The target was a YlbF family regulator from Phycisphaerae, and the binder was a nanobody.

Target sequence: MPVDTQQILSEAEKLGQLVATHPAVARFKDAQKAVAGDPEAGRLLQEFDRTLDALGRQEQAGMPVTDAQRMQLESLQTRISSHLKIKALNLAQVEFVDILRKVTQTIQAQVQGTGGGAAQPAPAPASKILM

Starting nanobody: EVQLVESGGGLVQPGGSLRLSCAASGFPPEYRIMSWVRQAPGKGLEWIGRIDSDGLTDYNPSLKSLVTISRDNSKNTLYLQMNSLRAEDTATYYCARDKDNWLFLLDDIDSLDYWGQGTTVTVSS

A model of the two together, with the target as the first chain:
Amino acid sequence: MPVDTQQILSEAEKLGQLVATHPAVARFKDAQKAVAGDPEAGRLLQEFDRTLDALGRQEQAGMPVTDAQRMQLESLQTRISSHLKIKALNLAQVEFVDILRKVTQTIQAQVQGTGGGAAQPAPAPASKILM
Amino acid sequence: EVQLVESGGGLVQPGGSLRLSCAASGFPPEYRIMSWVRQAPGKGLEWIGRIDSDGLTDYNPSLKSLVTISRDNSKNTLYLQMNSLRAEDTATYYCARDKDNWLFLLDDIDSLDYWGQGTTVTVSS
């Protein structure tokens, strides 16, 4: 009896609920909340993003990165790397992403079976830290 | 001009090891998320892993035991160490820059905006 799409989505919802109980997901959610509640973290990440976006426009125009811009990036990166809440979020996101990739690869392996070709990693949900 | 140049490919025996290099110029690679991707002959692209500005790595789970990504910021160079190579690891290996600057995003290949030309690794007895 072939299964329909609604049945597949129902099982996917159950899988999602199970994934949501994993300790890495709780750590990721807690880390997101901690950073969102820290105005210094928000300003720092926003400034880093703005600085790199400006460099991207500069690259499109063929302009070289200046020494002043390198010093600014180095300063921002050092402050981000030493910020405990941001560091915790980055680590927790890696664990969360790793789980989602494993789940996706497990699903793909079942679809391809013993006759399957090379699997490609599928994108998994991720979010930037935004203010 | 943004450039990525891979090197270190070649012929290697099964069970052997190889370290690939990616020389970056035209941007400060130490502040970017950088990835390695491979394409076996006749196959699609396979994302290997990435490294962020803090040196934190994230890998394709099917390859995690075989590869290590590292960076030497003094040389603007990214490395891919591969061990216990098998015939199925025969591929063209690319390094690429992620358009996203901060946390790891899971648009693993679709988020890569600049690619190198690739270096070919052949695993054969």

The site lay mainly along helices, with hydrophobic target residues such as L45, I80, V94 and V97 set among polar ones such as Q77, N90 and R101. Numbering is sequential along each chain, without an antibody scheme. Every structure and binding outcome here came from prediction, never from measurement. Each trial made replacements in the template, meaning the best design so far.

## Trial 1: N101Y and Y114M

Two CDR3 replacements, N101Y and Y114M, decreased predicted affinity. N101 had rested against target L52, while Y114 only grazed target Q60. The variant could not be placed reliably on the target, so neither replacement could be singled out.

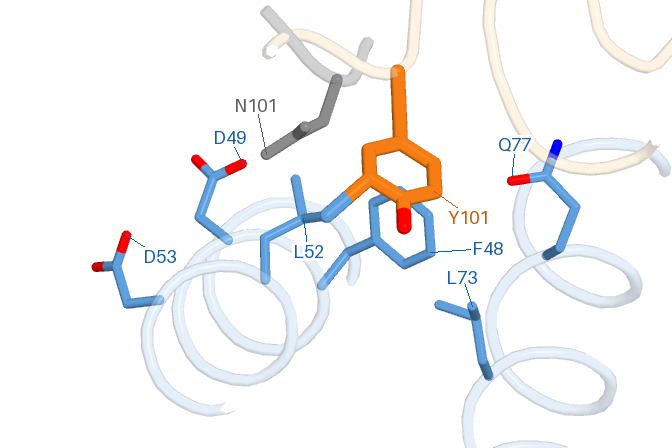
N101Y, with the old side chain gray, the new one orange, and target residues including D49, L52 and D53 blue. Each close-up shows one of several predicted models, with close polar atoms joined by dashes; the discussion ignores those that don't recur across predictions.

## Trial 2: W102Y

W102Y in CDR3 left predicted affinity essentially unchanged and was not kept. Tryptophan had lain against target L45, I80 and I86; tyrosine met L45 and F48 in a shifted pose, and binder P28 reached target L55. The new packing may have offset what was lost.

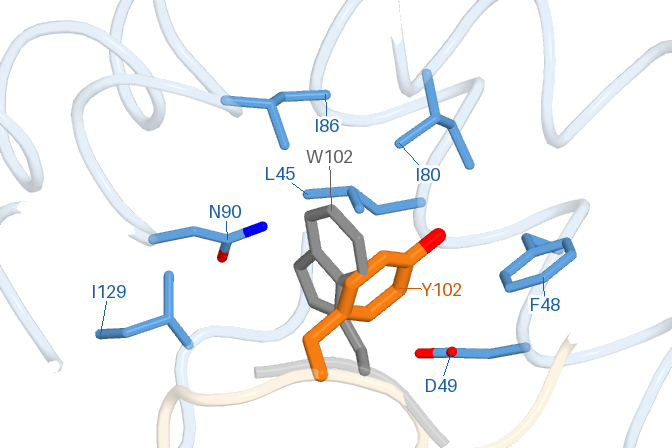
W102Y with target L45, F48, I80 and I86.

## Trial 3: D52E and L103Y

With D52E in CDR2 and L103Y in CDR3, predicted affinity decreased. D52 had hydrogen-bonded to target N90, and L103 had contacted target L89. Both new side chains were longer and may have fitted poorly, but there was no dependable pose to check.

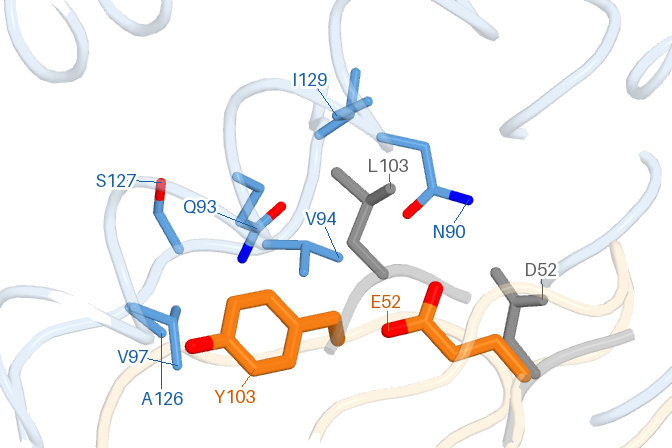
D52E and L103Y laid onto the template's pose, near target N90, Q93 and V94.

## Trial 4: F104L

The CDR3 replacement F104L made no appreciable difference to predicted affinity. F104 had packed against target V94 and made a backbone hydrogen bond to target Q93, whereas leucine only brushed Q93. The contacts did not explain why that loss cost so little. The template retained phenylalanine.

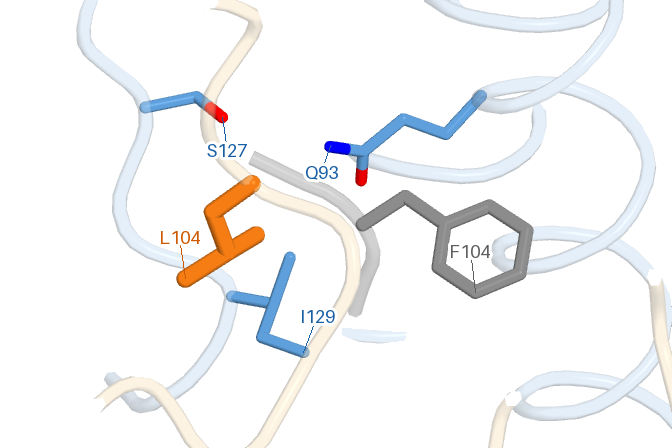
F104L with target Q93, S127 and I129, the old binder laid onto the new pose.

## Trial 5: Y31F

Y31F in CDR1 increased predicted affinity and entered the template. Removing the hydroxyl sacrificed a hydrogen bond to the backbone of target E74, but the ring stayed against target L73, E74 and Q77 and added F48. Binder W102 also gained a hydrogen bond to target D49. Ring packing apparently mattered more here than the hydroxyl.

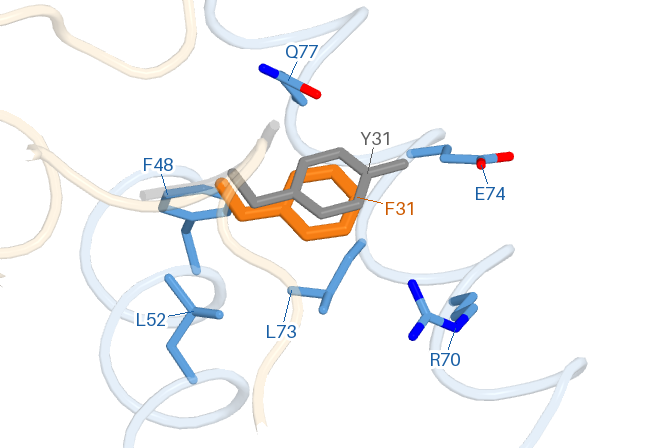
Y31F among target F48, L73, E74 and Q77.

## Trial 6: F31I and L105D

Combining F31I with L105D in CDR3 decreased predicted affinity sharply and left no trustworthy pose. Isoleucine removed the flat ring beside target F48 and L73, while aspartate put a charge where leucine had lightly touched target Q93 and R101. Either could have been responsible.

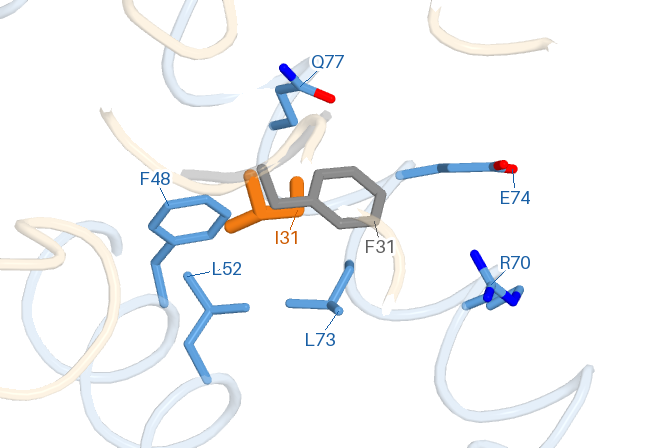
F31I laid onto the template's pose, beside target F48, L73, E74 and Q77.

## Trial 7: L56D and F104P

L56D in CDR2 and F104P in CDR3 brought a large decrease in predicted affinity. L56 had nestled against target N90, L91 and V94; aspartate found no stable partner. Proline kept the backbone hydrogen bond to target Q93 but lost V94. As the pose shifted, binder F31 left target Q77, and binder D54 traded target S81 for a hydrogen bond to Q77. Lost hydrophobic packing around V94 was a plausible cause.

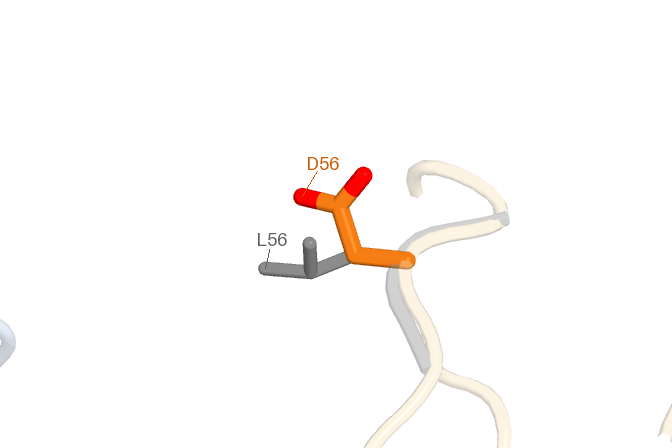
L56D, the old binder laid onto the new pose, with no target residue near enough to draw.

## Trial 8: G26K and N101W

After G26K in CDR1 and N101W in CDR3, predicted affinity decreased steeply. G26 had scarcely reached target E59, but N101 had contacted target F48 and L52 and hydrogen-bonded to D49. Tryptophan may have been too bulky for that role, although the pose was uncertain and lysine could also have contributed.

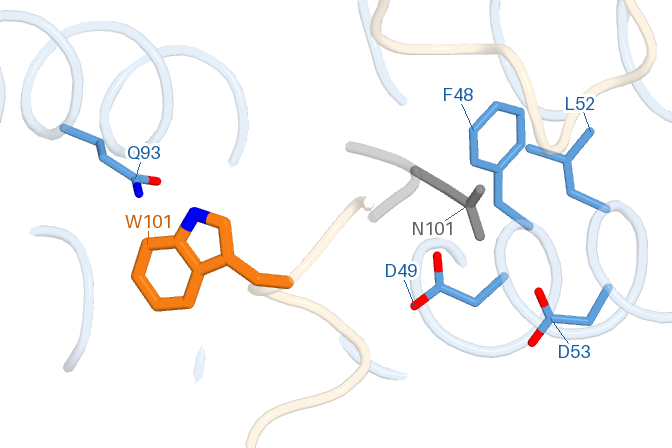
N101W laid onto the template's pose, near target F48, D49, L52 and D53.

## Trial 9: F31N and D54S

F31N, paired with D54S in CDR2, greatly decreased predicted affinity. F31 had covered target F48, L73, E74 and Q77, and D54 had leaned on target S81. A small amide probably could not stand in for the ring, but no reliable pose emerged to show this.

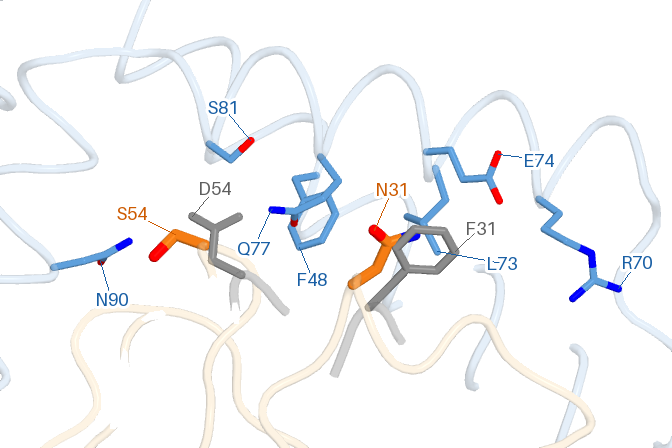
F31N and D54S with target F48, L73, Q77 and S81.

## Trial 10: F31E and Y59E

F31E together with Y59E in CDR2 produced a large decrease in predicted affinity, and the pose was unresolved. Y59 had only skimmed target R101. Glutamate at binder position 31 seemed the likelier problem, since it would replace a packed ring with negative charge beside target E74.

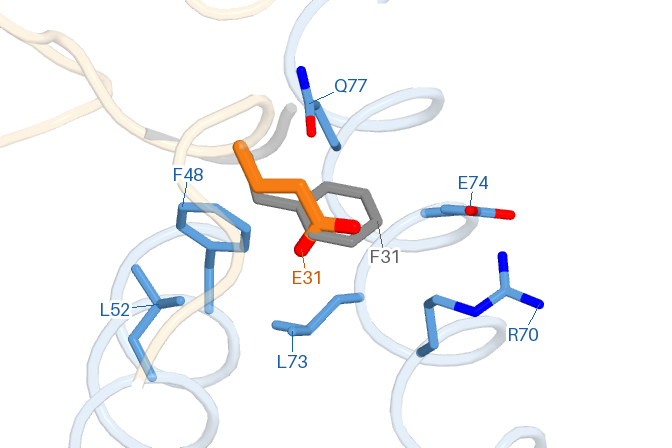
F31E beside target F48, R70, L73 and E74.

## Trial 11: F31Y and L56E

The reversion F31Y, combined with L56E, decreased predicted affinity severely and gave no convincing pose. Tyrosine had been accommodated in the starting design, so suspicion fell mainly on glutamate, which introduced charge where leucine had met target N90, L91 and V94.

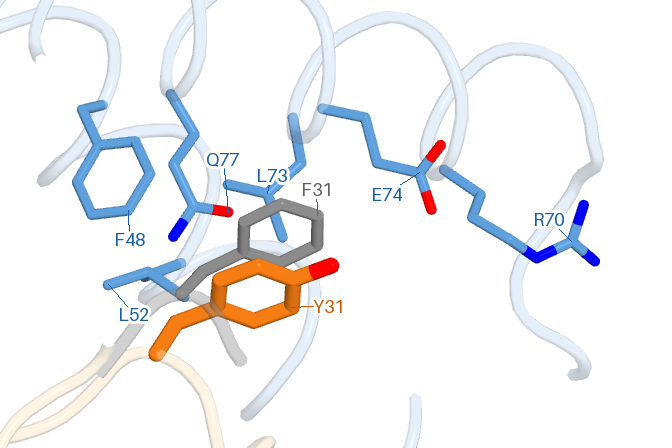
F31Y with target F48, L73, E74 and Q77.

## Trial 12: W102N and L103F

With the adjacent CDR3 replacements W102N and L103F, predicted affinity increased, and both joined F31 in the template. W102 had contacted target L45 and hydrogen-bonded to D49, which asparagine hardly reached. F103 sat against target Q93, as leucine had in the preceding template. These contacts offered no clear explanation for the gain.

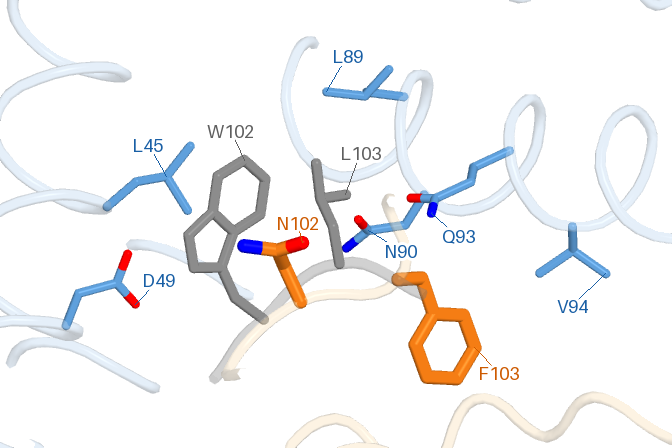
W102N and L103F with target L45, D49, L89 and Q93.

## Trial 13: N101Y

On its own, N101Y strongly decreased predicted affinity. Asparagine had hydrogen-bonded to target D49 and packed against D49 and L52; the tyrosine variant could not be positioned with confidence. This isolated replacement suggested a need for a compact polar side chain, consistent with trials 1 and 8.

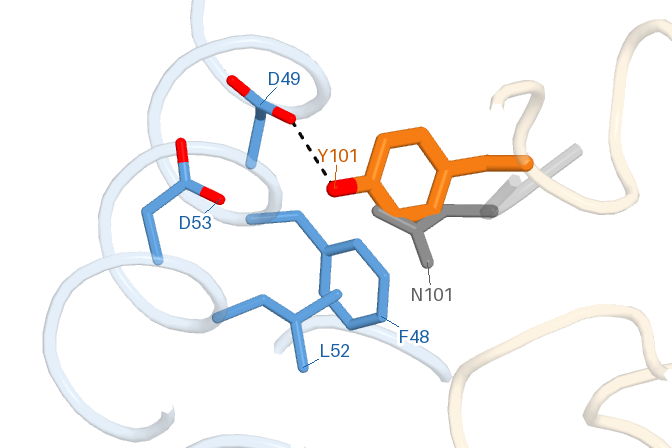
N101Y beside target F48, D49, L52 and D53.

## Trial 14: N102F and S111E

N102F and S111E, both in CDR3, decreased predicted affinity. Position 102 exchanged its glancing contact with target D49 for packing against F48, while position 111 had no consistent partner before or after. The pose moved: binder D52 gained a hydrogen bond to target N90, but binder L106 lost target L100. That rearrangement may have outweighed the added ring.

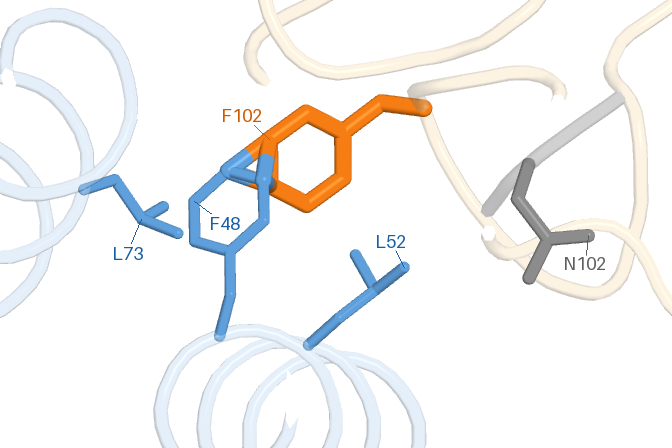
N102F with target F48, L52 and L73, the old binder laid onto the new pose.

## Trial 15: D54L and N102F

Pairing D54L with N102F greatly increased predicted affinity, and both were kept. Where D54 had contacted only target S81, leucine also reached I80 and N90. F102, replacing an asparagine that grazed target D49, settled against target L45, I86 and N90, with a backbone hydrogen bond to Q93. Binder D52 gained a hydrogen bond to target N90, binder F104 reached target V97, and target F48 passed from binder F31 to S53.

The two nonpolar side chains appeared to cover neighboring parts of one hydrophobic patch. The contrast with trial 14 suggested that the accompanying replacement mattered, but neither D54L nor N102F was tested alone.

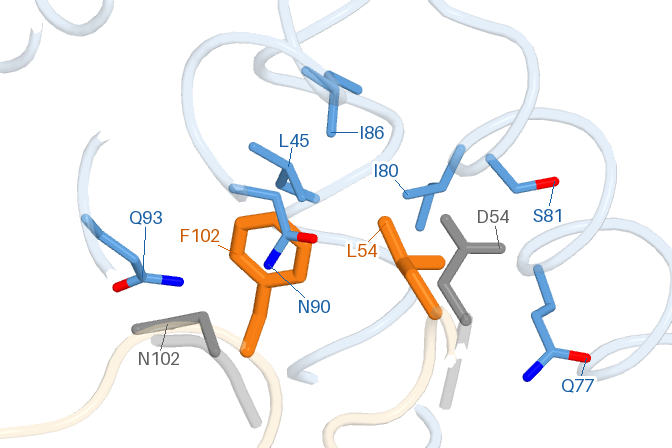
D54L and N102F among target L45, I80, S81, I86, N90 and Q93.

## The final design and what the target favored

The best design came from trial 15. It carried Y31F, D54L, W102F and L103F relative to the start, with far higher predicted affinity and a confidently modelled interface.

Final nanobody: EVQLVESGGGLVQPGGSLRLSCAASGFPPEFRIMSWVRQAPGKGLEWIGRIDSLGLTDYNPSLKSLVTISRDNSKNTLYLQMNSLRAEDTATYYCARDKDNFFFLLDDIDSLDYWGQGTTVTVSS

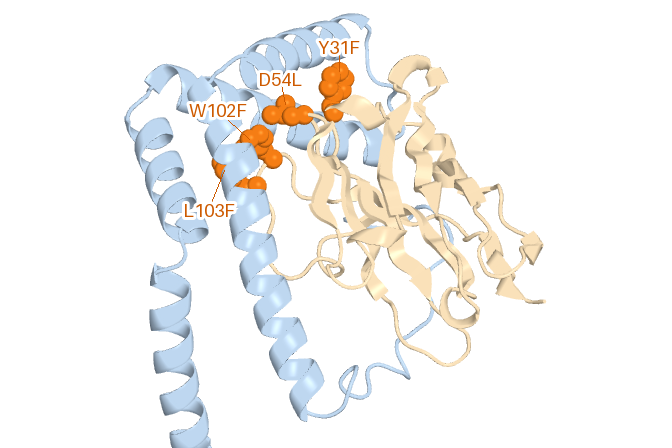
The final complex, with the target pale blue, the binder pale orange, and side chains differing from the start as orange spheres.

The predictions favored broad nonpolar coverage of the helices. Phenylalanine suited binder position 31, against target L73, E74 and Q77. Binder L54 and F102 together covered target L45, I80 and I86, with binder F103 alongside on target L45 and L89. Binder L56, F104 and L106 extended the packing across target L91, V94, V97 and L100, although leucine was also tolerated at 104.

Among polar contacts, the clearest preference was for asparagine at binder position 101, hydrogen-bonded to target D49 and D53. Modelled salt bridges joined binder E30 to target R70, binder R97 to target E59, and binder D58 and D108 to target R101, though no trial tested them. The predictions argued against bulky aromatics at binder position 101 and, less directly because the replacements came in pairs, against acidic side chains at 56 or losing the ring at 31.